# Designing a nanobody against a Lactobacillales N-acetyltransferase

The target N-acetyltransferase: MKIAMGLLSFISDFKDFDRLNKLCEKYQNEDNRALYLWKDEDTENFIGVIGVEFDDEDVLVRQIAVNPSFRHEGIAHKMLDAVQEINRKKSLMGTLELTSILTHWKEAPK

The starting nanobody, numbered sequentially along its chain: EVQLVESGGGLVQPGGSLRLSCAASGRTSGVKAMGWYRQAPGKGRELVAGIIAYTGYTGYADSVKGRFTISRDNAKNTLYLQMNSLRPEDTAVYYCAFSPIIIIGLGGDDYDYWGQGTLVTVSS

Predicted complex (target, then binder):
């Protein structure tokens, strides 16, 4: 959880420690919420996090963060690909704030 | 906190079968992922099989696909690994692990809760 908190704190709303703690409590207490951590194979560092809420038909992406020091072309897209692969029965959707990222991801050439 | 105790390891001949059990005690309500890892002598830990708690989706390492089956009994808070058609290269200490976070990619020590391990020896 500490690694996930560090990555989530790159999101401006969660630089506030109280908001960050409340978010992490939701993921711990709500069975239909999960955090995915991305480990970079080259450096073996955790460089990204995706927070989701599961639904019967969809996976709602609520948070995406990538460590700015490790930004590589397509890291966010690779993370979304991996989450989709794990949840291949469901469609990935995003919150309003993430609509642009999700739209670009869906339109990107495979 | 979650405490994990593995059992079911032992000596078995090639082609044999074993069923590993992982009994979980304590609070399991925050667990999102469960899995089996193994560590052969002189090697790092590798993921063998995993299951996502909410969706039930399972995944296997290529080396064990078709031979091993991961399952769980929610009523008993127990995770199982059925190992069939065992080979000498399956010889390792097997660990169960529970995590409140789902890890994307291979990471041997990224789970929050680990058992002490159970030895599986496959030898003729």
């Amino acid at each position: 959880m500490k690694i996930a908190m560090g990555l989530l704190s790159f999101i401006s709303d969660f630089k506030d420690f109280d908001r960050l703690n409340k978010l992490c409590e939701k993921y711990q207490n709500e069975d239909n919420r999960a955090l995915y951590l991305w480990k970079d194979e080259d450096t073996e560092n955790f460089i990204g996090v995706i927070g989701v809420e599961f639904d019967d038909e969809d996976v709602l992406v609520r948070q995406i963060a990538v460590n700015p020091s490790f930004r590589h072309e397509g890291i966010a897209h690779k993370m979304l690909d991996a989450v989709q692969e794990i949840n291949r029965k469901k469609s990935l959707m995003g919150t309003l704030e993430l609509t642009s990222i999700l739209t670009h991801w869906k339109e990107a050439p495979k | 906190e979650v405490q994990l105790v593995e059992s079911g390891g032992g000596l078995v001949q090639p082609g044999g079968s074993l069923r590993l059990s992982c009994a979980a005690s304590g609070r399991t309500s925050g667990v999102k992922a469960m899995g089996w890892y193994r560590q052969a002598p002189g090697k790092g830990r590798e993921l063998v099989a995993g299951i996502i708690a909410y969706t039930g989706y399972t995944g296997y390492a290529d080396s064990v696909k078709g031979r091993f089956t991961i399952s769980r009994d929610n009523a008993k808070n127990t995770l199982y690994l059925q190992m069939n058609s065992l080979r000498p290269e399956d010889t390792a200490v097997y660990y169960c692990a529970f995590s409140p976070i789902i890890i994307i990619g291979l990471g041997g020590d990224d789970y929050d809760y680990w058992g002490q391990g159970t030895l599986v020896t496959v030898s003729s």

The structures and binding effects described here, however plausible, are computed rather than measured.

## The binder's CDR1 and CDR3 loops

Problem, round 1: Is the S29N+D112P variant worth pursuing for binding?

Solution: Not for binding, which is predicted to stay about the same. Neither the starting design nor this variant, altered in CDR1 and CDR3, can be placed reliably on the target. The starting design stays.

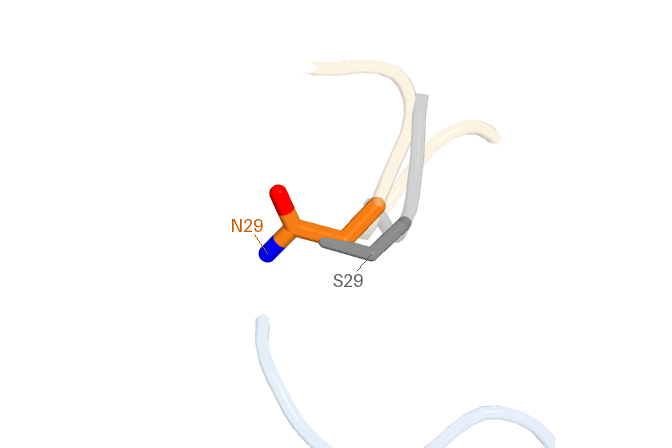
S29N, with the old side chain gray and the new one orange; target residues, blue in close-ups, are too distant to appear. Here and below, any dashes link polar atoms that lie close in one sampled model; only those that persist from model to model count as bonds in the text.

Problem, round 2: With I104L+G105P, does the binder become less sticky toward the target?

Solution: No, it is predicted to be far stickier, and becomes the best design so far. CDR3 now settles against a target strand. Its Leu104 makes backbone hydrogen bonds with the target's Leu37 and Lys39 and nestles against Tyr36, Trp38 and Ala82. The binder's Pro105 rests on that same tryptophan. Proline may stiffen the loop into a suitable shape, though neither substitution is tested alone.

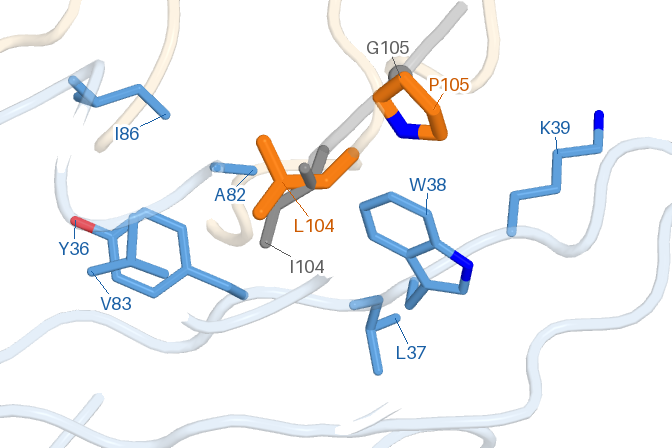
I104L+G105P beside target residues Tyr36, Leu37, Trp38, Lys39 and Ala82.

Problem, round 3: Would S29I+D110E make the binder better?

Solution: Probably not; predicted binding is worse, and both are dropped. Binder residue 29 still only grazes the target. In CDR3, Glu110 keeps the aspartate's salt bridge to target Lys39 and its contact with Phe46, so the contacts leave the decline unexplained.

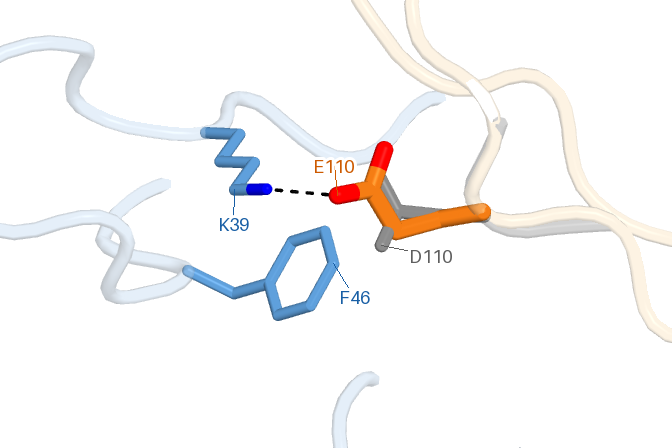
D110E beside target residues Lys39 and Phe46.

Problem, round 4: Does G30A+L106N improve binding to the target?

Solution: No, it makes predicted binding far worse, leaving no dependable bound structure. The binder's Leu106 normally leans on Ile86 in a target helix, and polar asparagine may suit that greasy partner poorly. Losing the flexible Gly30 in CDR1 could also matter.

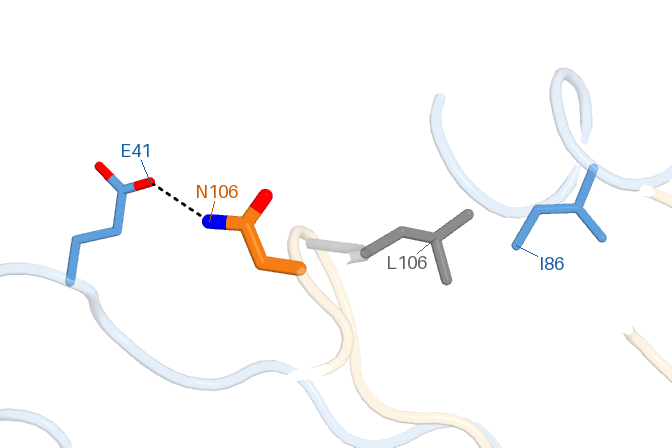
L106N with target residues Glu41 and Ile86.

## CDR2, CDR3 and the target helix around Ile86

Problem, round 5: How would you characterise the effect of T55S+L104W on binding?

Solution: Neutral: predicted binding is essentially unaltered, so the round 2 design stays. In CDR2, Ser55 gains a hydrogen bond to the backbone of target Ile86. The binder's Trp104 keeps the strand pairing but trades target Tyr36 for Ile86. Meanwhile, binder residues Pro105 and Leu106 lose their respective target partners, Trp38 and Ile86. The gains and losses may cancel.

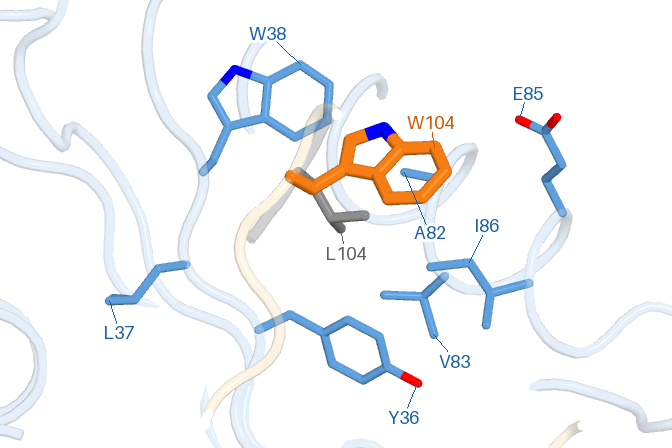
L104W among target residues Tyr36, Trp38, Ala82 and Ile86.

Problem, round 6: Would you expect Y57D+I101E+L104I to help this binder engage the target?

Solution: Yes, it is predicted to help, and all three carry forward. The binder's Glu101 hydrogen-bonds to the backbone of target Met1 while still lying against Leu35 and Leu37. The restored Ile104 keeps leucine's contacts and adds target Met79, whereas Asp57 in CDR2 gives up most of tyrosine's contact with target Ile86.

Elsewhere, binder Lys32 gains a hydrogen bond to the backbone of target Tyr27, and binder Thr55 meets target Phe54. The added bonds and packing plausibly outweigh the lost ring.

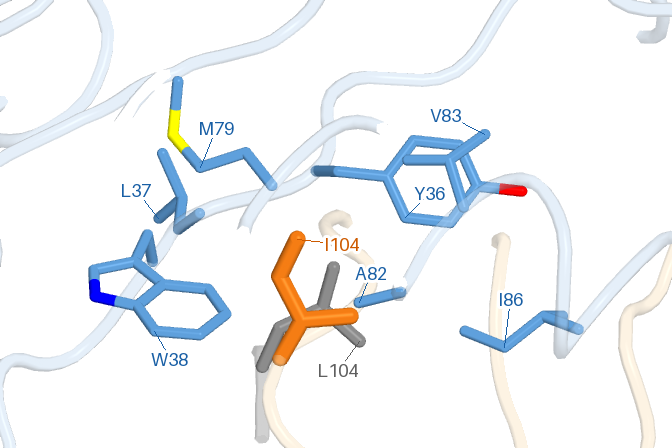
L104I among target residues Tyr36, Trp38, Met79 and Ala82.

Problem, round 7: Is the Y54R+I104S variant worth pursuing?

Solution: No, it is predicted to bind far worse, with no clear placement on the target. Serine is probably too small and polar for the hydrophobic site that binder Ile104 fills between strand and helix. Arginine also replaces a CDR2 ring that sits against the target's Asp31, Asn32 and Phe54.

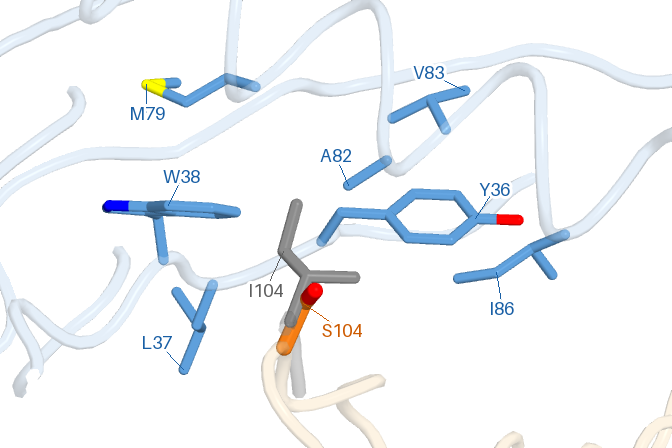
I104S with target residues Tyr36, Trp38, Met79 and Ala82.

Problem, round 8: Does D57E+P100L make the binder less sticky?

Solution: No, it is modelled as stickier, and becomes the best design so far. The binder's Glu57 merely brushes target Ile86 and Lys89, much as aspartate brushes Ile86 and Asn87. CDR3 position 100 has no lasting contact before or after. Binder Thr55 does gain target Lys90, perhaps through a loop adjustment, but the contacts explain little of the improvement.

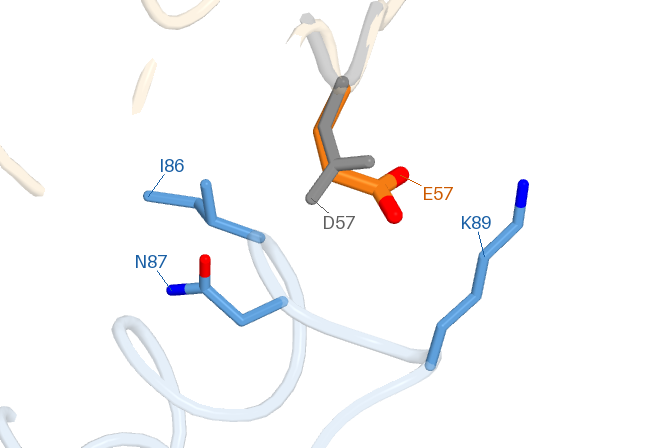
D57E near target residues Ile86, Asn87 and Lys89.

## CDR3 along the target strand

Problem, round 9: Would I52L+I102F+I104K make the binder better?

Solution: Probably not; it looks far worse, and the predicted complex becomes uncertain. Lysine at binder position 104 would put a charge in a hydrophobic site, a likely penalty. The other substitutions could disturb binder Ile52, which touches target Ile86, and binder Ile102, whose backbone pairs with target Leu35 and Leu37.

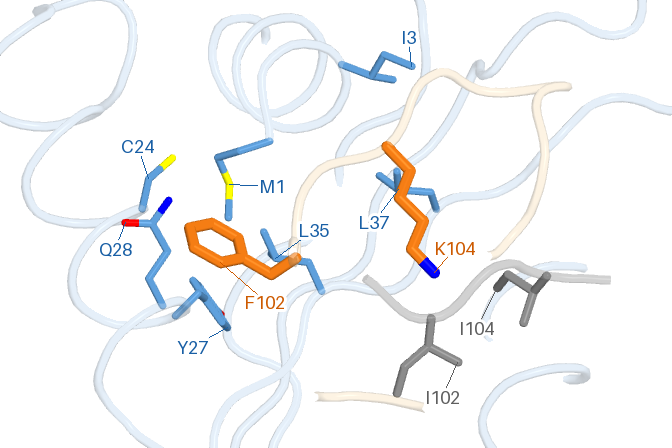
I102F+I104K laid onto the earlier design's pose, with target residues including Met1, Tyr27, Leu35 and Leu37.

Problem, round 10: Does G30L+P105L improve binding?

Solution: No, predicted binding is far worse. Binder residue 30 still only skims target Gln28, but CDR3 rearranges. Its Leu105 moves in among target Tyr36, Trp38 and Ala82 and bonds to the Leu37 backbone, a role normally played by binder Ile104. The binder's Glu101 loses target Leu35 and Leu37. This suggests that proline helps keep the loop aligned with the strand.

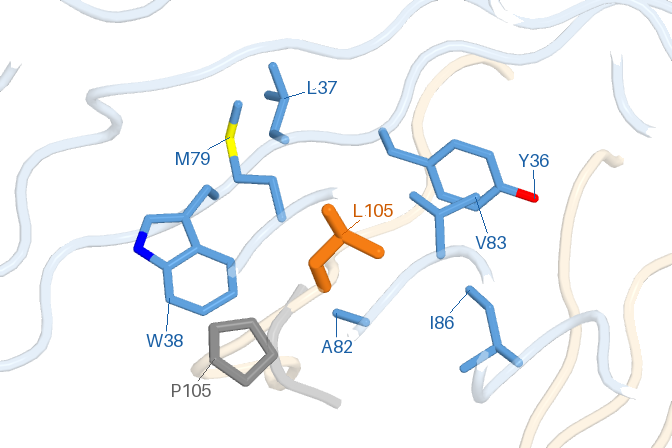
P105L among target residues Tyr36, Leu37, Trp38, Ala82 and Val83.

Problem, round 11: What is the effect of G30K+P105V on binding?

Solution: Unfavourable: computed binding suffers greatly, and no trustworthy complex emerges. Valine is hydrophobic but lacks the ring that restrains the binder's backbone beside target Trp38. Because binder Gly30 changes again, the blame cannot be assigned to either substitution.

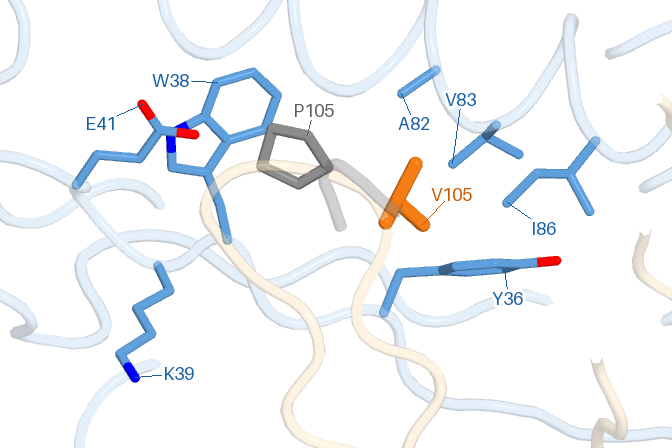
P105V near target residues Tyr36, Trp38, Lys39 and Glu41.

Problem, round 12: Would you expect A33I+E101I+I102V to help the binder engage?

Solution: No, it is expected to hinder engagement. The binder's Ile101 touches target Met1, Leu35 and Leu37 but cannot make glutamate's hydrogen bond to Met1. That is the most visible loss and a plausible cause, despite new contacts from binder Glu57. Val102 preserves isoleucine's strand pairing in CDR3, and binder position 33 still has no steady partner.

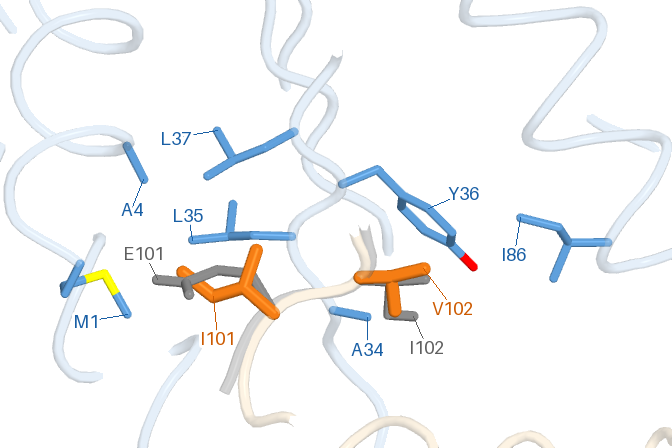
E101I+I102V beside target residues Met1, Leu35, Tyr36 and Leu37.

Problem, round 13: Is G30F+Y54L+I102S worth pursuing for binding?

Solution: No, it is predicted to bind far worse and finds no convincing position. Serine at binder position 102 could still make backbone bonds, but it favours strands less than isoleucine and offers target Tyr36 less surface. Losing the binder's Tyr54 ring or Gly30 may contribute too.

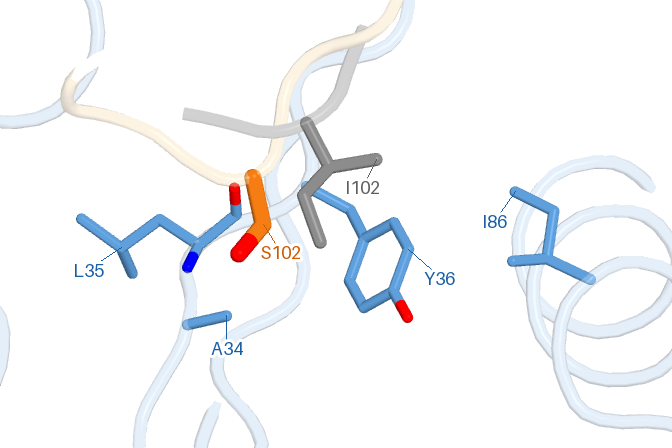
I102S laid onto the earlier design's pose, near target residues Ala34, Leu35, Tyr36 and Ile86.

Problem, round 14: With G30S+I102E+D110T, does the binder become less sticky?

Solution: Yes, far less sticky in the prediction, with its placement unresolved. Besides replacing Gly30, this variant puts a charge where binder Ile102 meets target Tyr36 and removes the charge that pairs with target Lys39. Any of these could be costly.

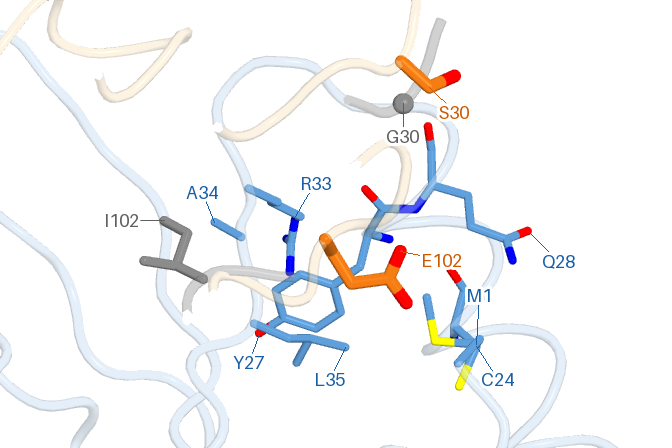
G30S+I102E laid onto the earlier design's pose, with target residues including Tyr27, Gln28, Ala34 and Leu35.

## The contacts flanking the strand

Problem, round 15: Would Y54F+P105G+D110E make the binder better?

Solution: Probably not; predicted binding looks far worse. The binder's new phenylalanine keeps tyrosine's partners, and Glu110 keeps the salt bridge. However, binder Gly105 scarcely reaches target Trp38, and binder Leu106 leaves target Ile86 for Glu41. A looser CDR3 is a reasonable explanation, although D110E also features in the decline of round 3.

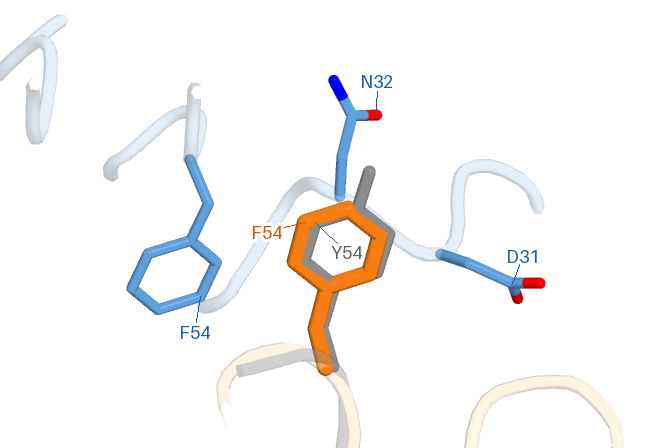
The binder's Y54F beside target residues Asp31, Asn32 and Phe54.

Problem, round 16: Does K32Y+T55F+I104V improve binding to the target?

Solution: No, modelled binding is far worse, with no reliable complex. In CDR1, Lys32 hydrogen-bonds to the backbone of target Tyr27, Glu30 and Arg33, an arrangement tyrosine is unlikely to reproduce. Phenylalanine may also crowd threonine's spot beside target Phe54 and Lys90, and valine may underfill the site by target Met79.

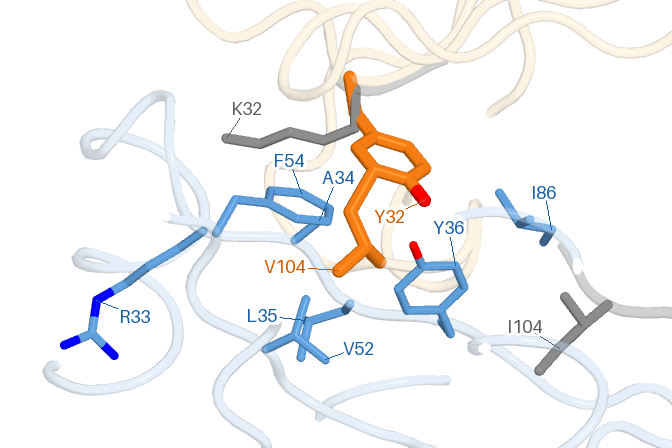
K32Y+I104V laid onto the earlier design's pose, with target residues including Arg33, Ala34, Tyr36 and Phe54.

Problem, round 17: How would you characterise the effect of K32I+L106I?

Solution: Unfavourable: predicted binding suffers badly. The binder's Ile32 still touches target Ala34 but loses lysine's hydrogen bonds. Its Ile106 stays on target Ile86, yet the nanobody shifts, separating binder Ile52 from target Ile86 and binder Pro105 from target Trp38. Lysine may act as an anchor, though its substitution is never tested alone.

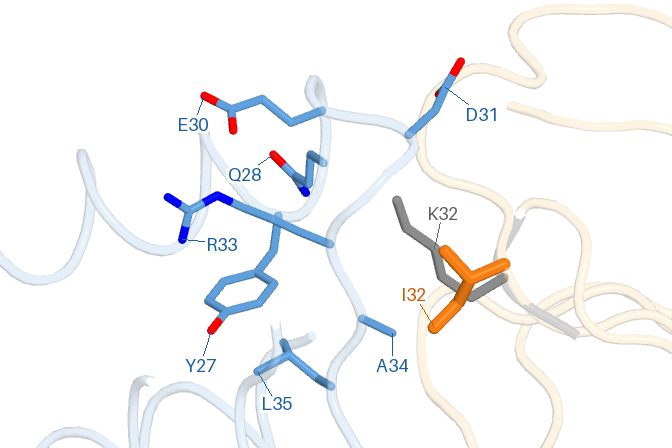
K32I near target residues Tyr27, Glu30, Arg33 and Ala34.

## The whole interface

The best design overall comes from round 8 and is predicted to bind far better than the start, with a confidently modelled interface. It carries Y57E+P100L+I101E+G105P, with position 104 back at isoleucine.

Its sequence: EVQLVESGGGLVQPGGSLRLSCAASGRTSGVKAMGWYRQAPGKGRELVAGIIAYTGETGYADSVKGRFTISRDNAKNTLYLQMNSLRPEDTAVYYCAFSLEIIIPLGGDDYDYWGQGTLVTVSS

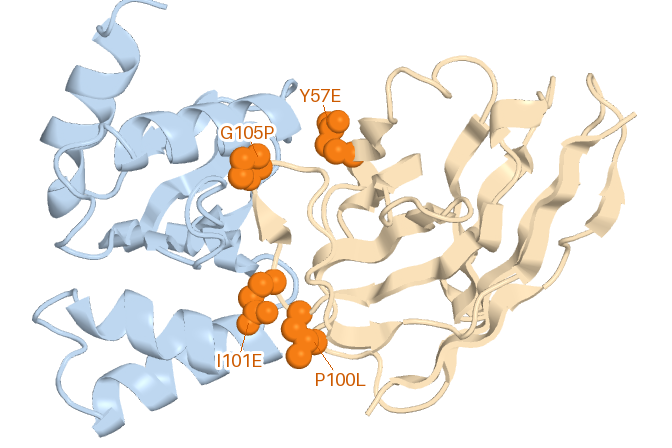
The final complex, with the target pale blue, the binder pale orange and side chains that differ from the start as orange spheres.

The predictions favour a CDR3 that pairs backbone to backbone with the target strand from Leu35 to Lys39 and covers it with hydrophobic side chains. The binder's Ile102, Ile103 and Ile104 form that core, followed by Pro105 on target Trp38 and Leu106 on target Ile86. Position 104 also accepts leucine or tryptophan.

Around the core, they favour polar anchors on the binder: Lys32 and Glu101 for the target backbone, and Asp110 for target Lys39. CDR2 adds packing through Ile52, an aromatic ring at 54 and a small side chain at 55.

They argue against polar or charged residues at binder positions 102, 104 and 106, and against replacing Pro105 or Lys32. Every variant lacking Gly30 also fares badly, though each alters CDR3 too. Since all substitutions come in groups, these preferences remain inferences.